# A minibinder against a lysozyme g-like protein

The target was a lysozyme g-like protein from Euacanthomorphacea, or possibly one domain of it: MERYRETITRVGDKLGVHPALIAAIISRQSRAGKMLRTDGYGQYDPNCYGLMQVNKAYHAVKGDPFTEEHVDEGTTVLIQAIKTMCRMKPQWSKEQQLKGGLAAYIAGPERVTDLPYEELDRRTPFADFANDVVARAQWFARKEQN

The starting binder had 81 residues: QSAPERLRARQLRDVLRDALELLPPDSPARRRLARELEAARTLEEVERVFEKILAELRRAGVSEEQVHDVQLAGQRSAIGP

Co-folded model of the target and the binder:
Amino acid sequence: MERYRETITRVGDKLGVHPALIAAIISRQSRAGKMLRTDGYGQYDPNCYGLMQVNKAYHAVKGDPFTEEHVDEGTTVLIQAIKTMCRMKPQWSKEQQLKGGLAAYIAGPERVTDLPYEELDRRTPFADFANDVVARAQWFARKEQN
Amino acid sequence: QSAPERLRARQLRDVLRDALELLPPDSPARRRLARELEAARTLEEVERVFEKILAELRRAGVSEEQVHDVQLAGQRSAIGP
């Protein structure tokens, strides 16, 4: 993860997303690129591309797989998912909407918006995607603080 | 099955074809699971083969890290964004 720190920080600052959250997604999706083939697709997933594992059937694939353009694209997808949750769940707190956005990022908002907040990971990989990414983000945030 | 389910089934099948290469080339289980995978038509049928493949990878002694990576890729494909 250290080798991508500057890229992640630049994208986070540009798009208004905490760098620790971006790092958490990259850690969960590709183990910071360790799960990727040399062409940037997943070792076992020829349809998902780059550090953030953007699915080429649903999104434009932009840039080389280990670059700022790719991280920007994946982070933009996350921002759109969060905005959808803000709109659909205006009564949820900002933290709840962010966590809902993480679940919607991976499972699609239509699979999340009809769930109670406490079950929002029910339809995510391992039933823990949003919880796990939040925990990873907290860990990364503690490492960045001085 | 719907068009989104057909896409998810196709993507899951792609994951599972790659995952079967973790089994020895002359494994009877690999040959049997490959046939089951290619015969599966619906997302539900491919998901059943997915569970069998995960179980066989564990039984055959594939590393927990590789099994985890296959499971993550497969579940993500079956769910879709």

Helix 1 of the binder lay along the target's Tyr44 to Asn47 loop and reached Ala57 and Tyr58. Helix 4 ran from the target's Arg31 past Tyr44 and Phe126 toward Arg111, ending in a short tail. All structures and outcomes here came from computation, and none was tested at the bench. Each round mutated the best design so far, which I will call the parent.

## The tail and its neighboring helices

We began with Q11L and P81W, and the predicted complex was tighter. In helix 1, Gln11 had hydrogen-bonded to the target's Asn55; Leu11 gave that up, stayed against Asn47 and reached Ala57. At the tail, Pro81 had rested on the target's Tyr58, whereas Trp81 spread over His59 and Ile106 through Pro109. Either could have helped by burying nonpolar surface. Both were carried forward.

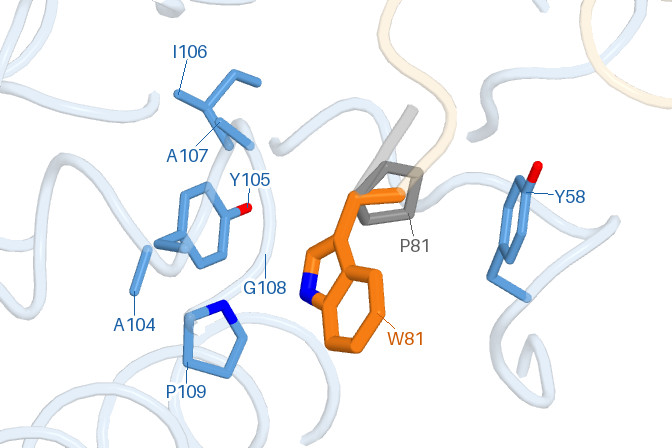
P81W near the target's Tyr58 and Ala104 to Pro109, with the old side chain gray, the new one orange and target residues blue. Dashes in these pictures mark polar contacts in a single prediction; the text counts only contacts that most of the models share.

When Q71Y was introduced into the parent, predicted binding was greatly weakened. In helix 4, glutamine and tyrosine both lay against the target's Phe126, so that contact offered no explanation. Farther off, the binder's Arg76 lost a hydrogen bond to Gln29, Ile79 left Arg111 and the tail shifted. Perhaps the ring disturbed how the helix sat.

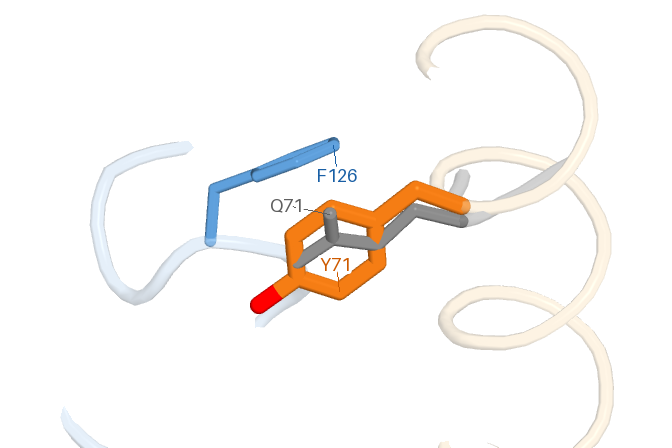
Q71Y beside the target's Phe126.

For modelled binding, I79M with W81P was harmful. Met79, at the end of helix 4, exchanged the target's Arg111 for Arg123, and the binder's backbone bonds to Arg111 disappeared. Pro81 went back to Tyr58, leaving the patch tryptophan had covered. Either loss could have mattered.

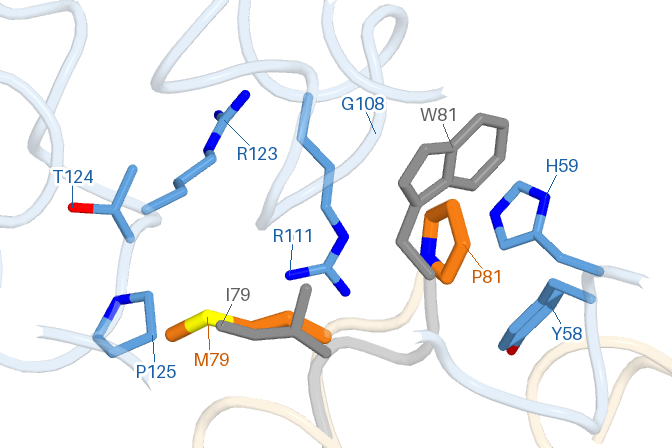
W81P and I79M near the target's Tyr58, His59, Arg111 and Arg123 to Pro125.

## Around the target's Phe126 and Tyr44

Next came L72F, and predicted binding was enhanced. In helix 4, leucine had touched the target's Met35, Pro125 and Phe126. Phenylalanine let go of Met35 but added Arg28, Gln29 and Phe129. A broad, flat ring probably filled this partly aromatic pocket better, and it stayed in the parent.

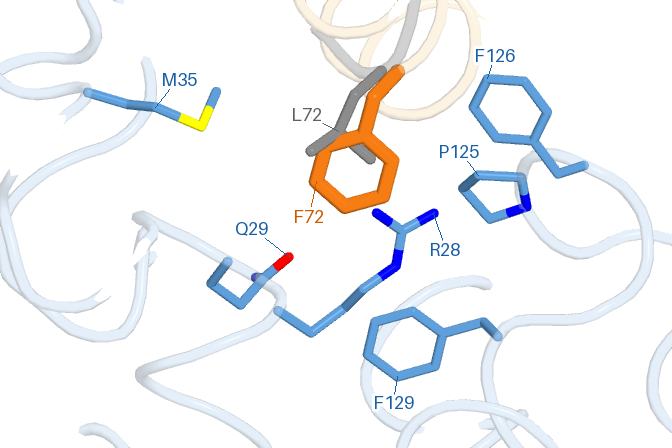
L72F among the target's Arg28, Gln29, Met35, Pro125, Phe126 and Phe129.

With D18N, the computed complex was tighter. Asp18, in helix 1, had only grazed the target loop around Tyr44. Asn18 settled against Tyr44 and hydrogen-bonded to its backbone. An amide can donate a hydrogen bond where a carboxylate cannot, and removing negative charge near the target's Asp45 may also have helped. The parent now carried Q11L, D18N, L72F and P81W.

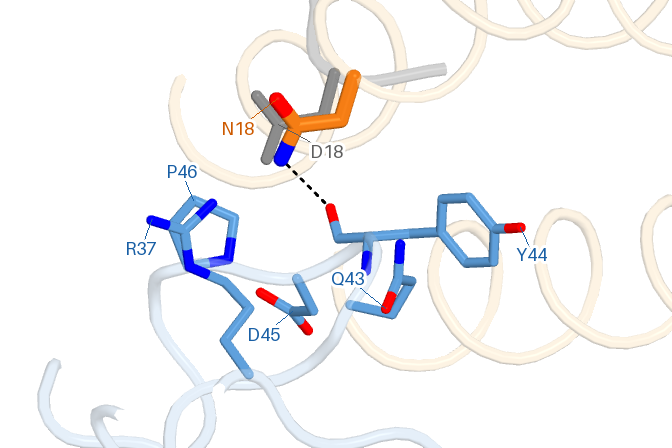
D18N beside the target's Arg37 and Gln43 to Pro46.

When V70A and F72L entered helix 4 together, predicted binding was weakened. Ala70 still touched the target's Tyr44, as valine had. Leu72 returned to Met35 and gave up Arg28, Gln29 and Phe129, while the binder's Arg76 lost its bonds to Gln29 and Asp45. That fitted the earlier preference for phenylalanine, though alanine's share remained unknown.

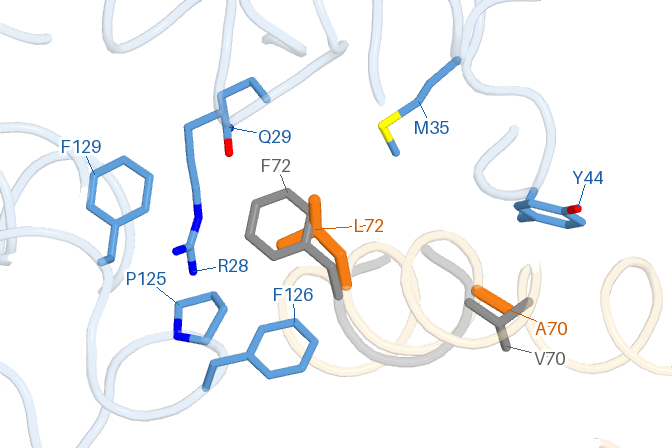
F72L and V70A near the target's Met35, Tyr44, Phe126 and Phe129.

For predicted binding, Q75E was inconsequential, so the parent stood. Like glutamine, this helix 4 glutamate lay on the target's Pro125 and hydrogen-bonded to the backbone of Phe126. Both carry an oxygen that can accept such a bond, which may be all the position needed.

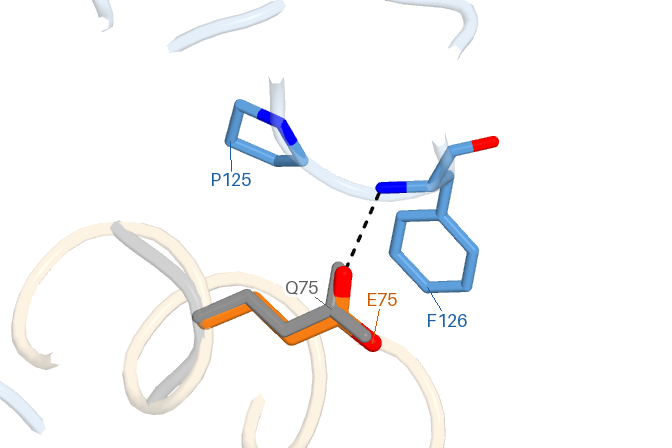
Q75E beside the target's Pro125 and Phe126.

## The edge from Tyr58 to Arg111

In the L11F mutant, modelled binding was diminished. Phenylalanine kept leucine's contacts with the target's Asn47 and Ala57 and added Tyr58, while the binder's Leu7 lost Ala57 and Tyr58. More contact at position 11 was evidently not enough; the ring may have suited the space poorly.

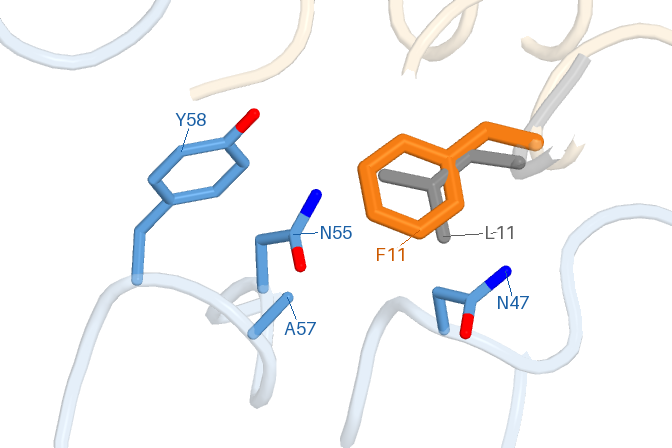
L11F near the target's Asn47, Asn55, Ala57 and Tyr58.

When I79N was introduced, the predicted complex was about as tight as before. Isoleucine had lain against the target's Ala107, Arg111, Thr124 and Pro125. Asparagine instead hydrogen-bonded to Arg111 and touched Arg123, so polar contacts may have made up for lost packing. The parent kept isoleucine.

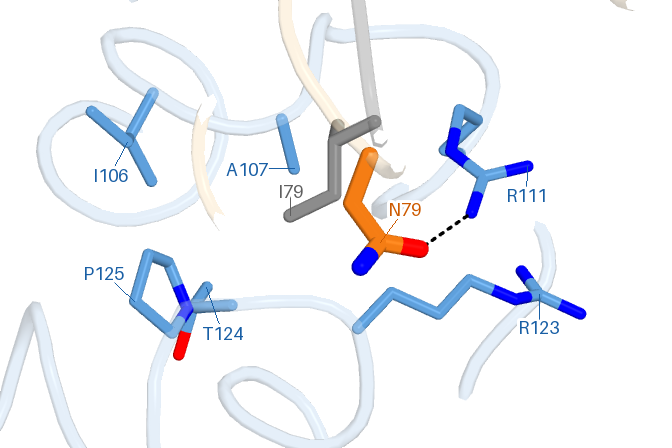
I79N near the target's Ala107, Arg111 and Arg123 to Pro125.

L7G left computed binding essentially unchanged and was not kept. Leu7, early in helix 1, had rested on the target's Ala57 and Tyr58, and glycine made no lasting contact. Apparently that packing was worth little, so its loss was unlikely to explain L11F.

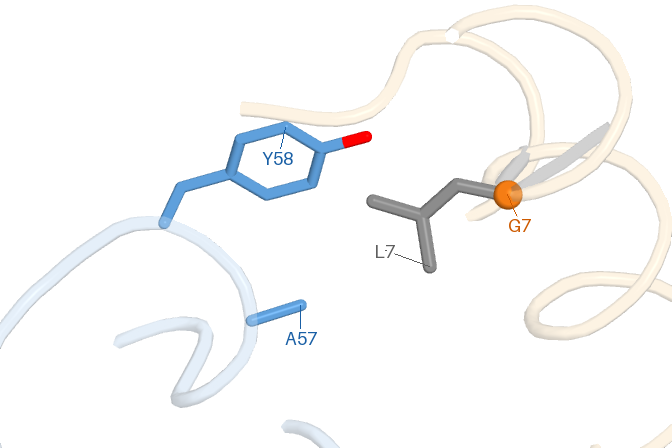
L7G beside the target's Ala57 and Tyr58.

For predicted binding, L11I was harmful. Isoleucine held on to the target's Asn47 but missed Ala57, as did the binder's Leu7. Isoleucine is the same size as leucine but branches nearer the backbone. Taken with phenylalanine, this suggested that shape mattered here beyond hydrophobicity.

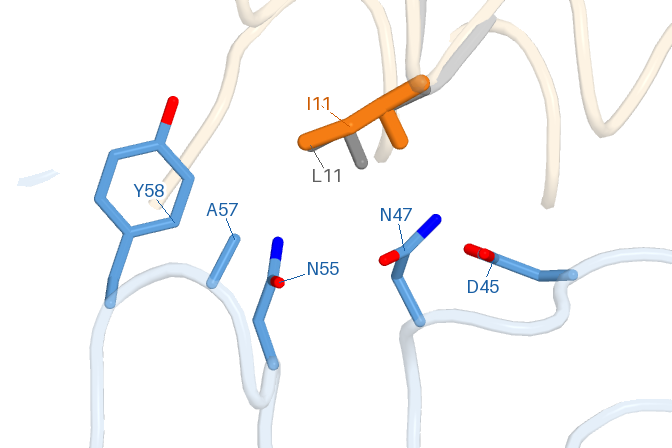
L11I near the target's Asp45, Asn47, Asn55, Ala57 and Tyr58.

With W81H, predicted binding was preserved, and the parent stayed. Histidine kept the target's Ala107 and Gly108 but lost Ile106, Pro109 and tryptophan's hydrogen bond to the Ala104 backbone. Its own backbone bonded to His59. The tail apparently did not need the whole indole.

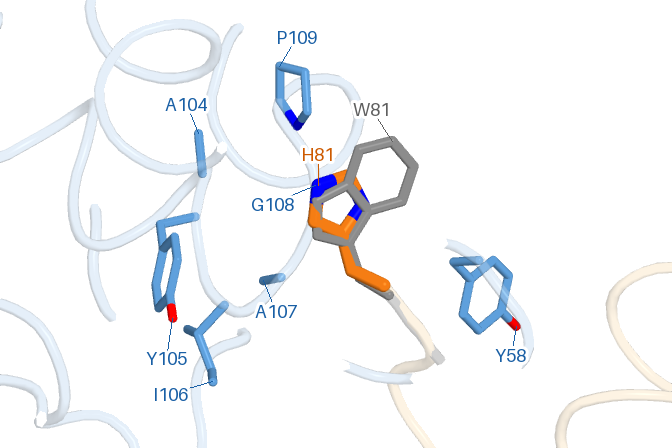
W81H near the target's Tyr58 and Ala104 to Pro109.

When I79Q was introduced, the modelled complex was no tighter or looser, and again the parent stayed. Glutamine kept the backbone bond to the target's Arg111 and traded isoleucine's packing for Arg123. As with asparagine, an amide seemed acceptable between these arginines.

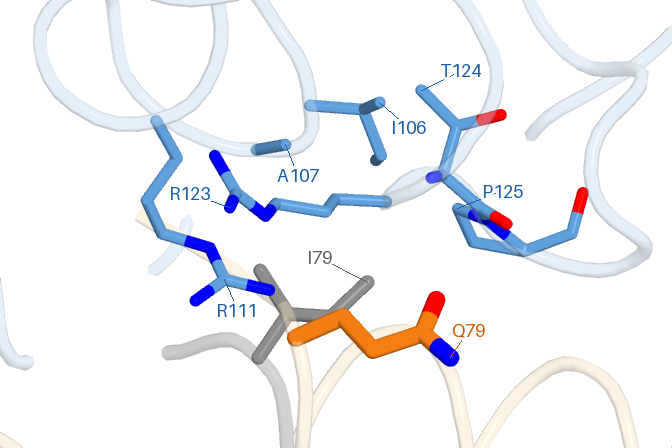
I79Q near the target's Ala107, Arg111 and Arg123 to Pro125.

Putting P4L into the parent weakened predicted binding. Pro4, near the start of helix 1, had only brushed the target's Tyr58. Leucine sat against it, and the binder's Leu11 reached it too. These gains did not explain the result, though proline often helps to start a helix.

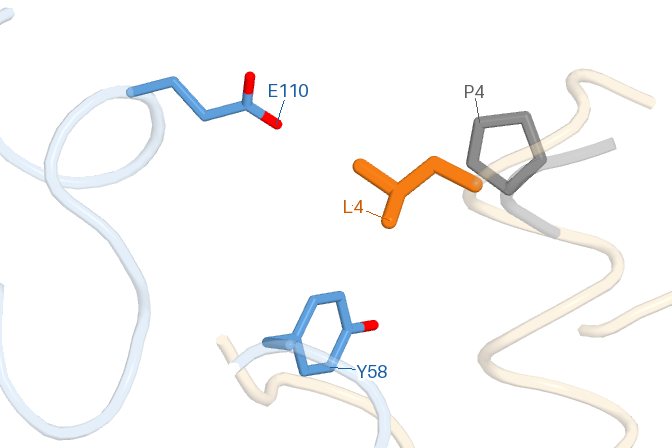
P4L near the target's Tyr58 and Glu110.

For computed binding, W81Q made little difference, and tryptophan remained. Glutamine lost the target's Pro109 and the Ala104 bond but still covered Ile106 to Gly108, with its backbone bonded to His59. Like histidine, it may have sufficed because it stayed on this patch.

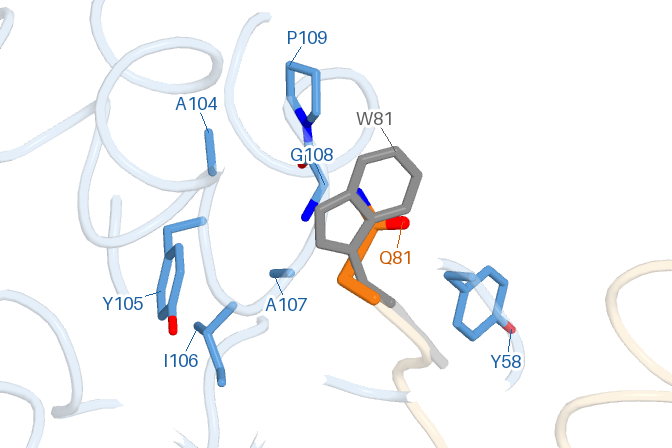
W81Q near the target's Tyr58 and Ala104 to Pro109.

## The Tyr44 face and the tail

In the double mutant V15H and W81L, predicted binding was sharply diminished. Val15, in helix 1, had lain on the target's Tyr44 and Asp45. His15 left Asp45 and bonded to the Tyr44 backbone, while the binder's Asn18 lost its own bond there. Leu81 only skimmed the patch tryptophan had covered. Either mutation, or both, could have been responsible.

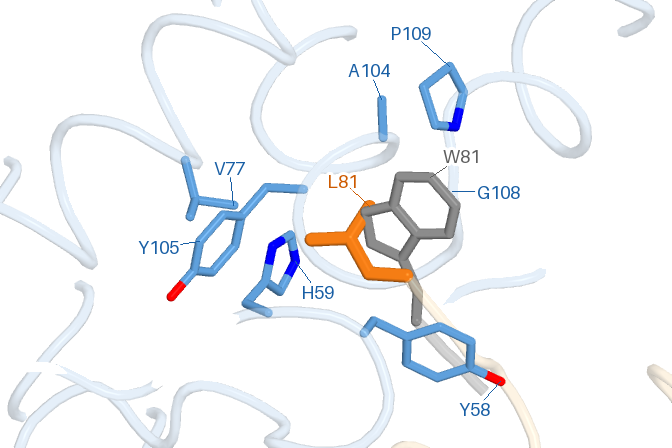
W81L near the target's Tyr58, His59, Ala104, Tyr105, Gly108 and Pro109.

When A73I was introduced, the predicted complex was weaker. Ala73, in helix 4, had hardly reached the target's Tyr44 and Asp45. Isoleucine pressed on both and on Met35, but the binder's Asp69 lost Tyr44 and Phe72 lost Gln29. The extra bulk may have pushed its neighbors out of place.

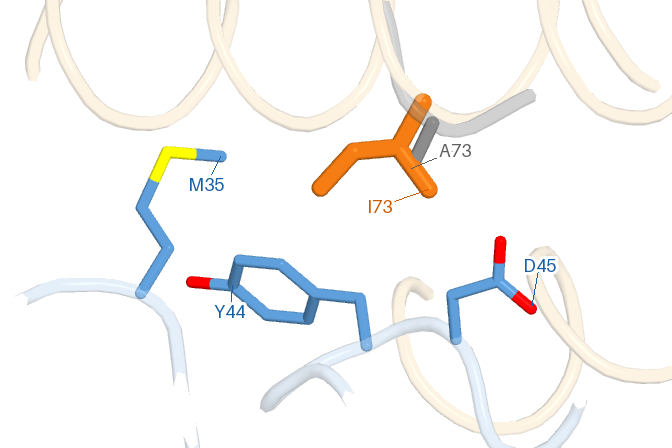
A73I beside the target's Met35, Tyr44 and Asp45.

## The whole interface

The best design carried Q11L, D18N, L72F and P81W. Its interface was modelled with confidence, and it was predicted to bind far better than the starting design: QSAPERLRARLLRDVLRNALELLPPDSPARRRLARELEAARTLEEVERVFEKILAELRRAGVSEEQVHDVQFAGQRSAIGW

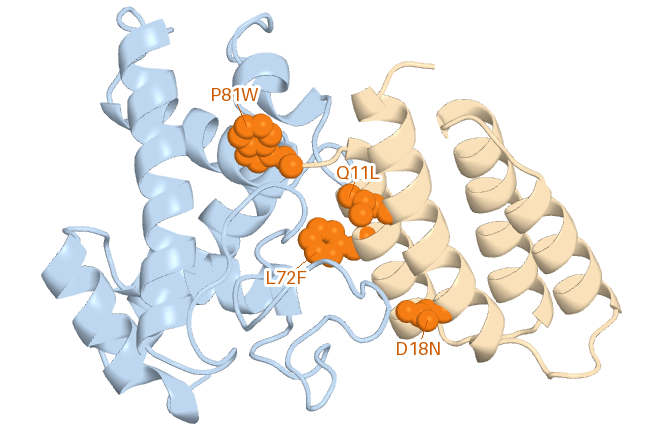
The final complex, with the target pale blue, the binder pale orange and side chains that differ from the start as orange spheres.

So what did this target want? The predictions favored an aromatic ring at binder position 72, against the target's Phe126 and Phe129, and a neutral amide at 18, bonded to the Tyr44 backbone. At 11 they favored leucine over phenylalanine or isoleucine. At 81, tryptophan, histidine and glutamine all served, each lying on the target's Ala107 and Gly108.

The model also relied on charged binder residues that were never mutated: Glu65 and Asp69 paired with the target's Arg31, and Arg76 paired with Asp45 while bonding to Gln29 and Gln53. Position 79 tolerated amides, 75 accepted glutamate, and Leu7 appeared dispensable.

The predictions argued against tyrosine at 71, isoleucine at 73, leucine at 4, and the combination of His15 with Leu81. They favored added bulk at 72, where there seemed to be room, but elsewhere touching more of the target often came with weaker predicted binding.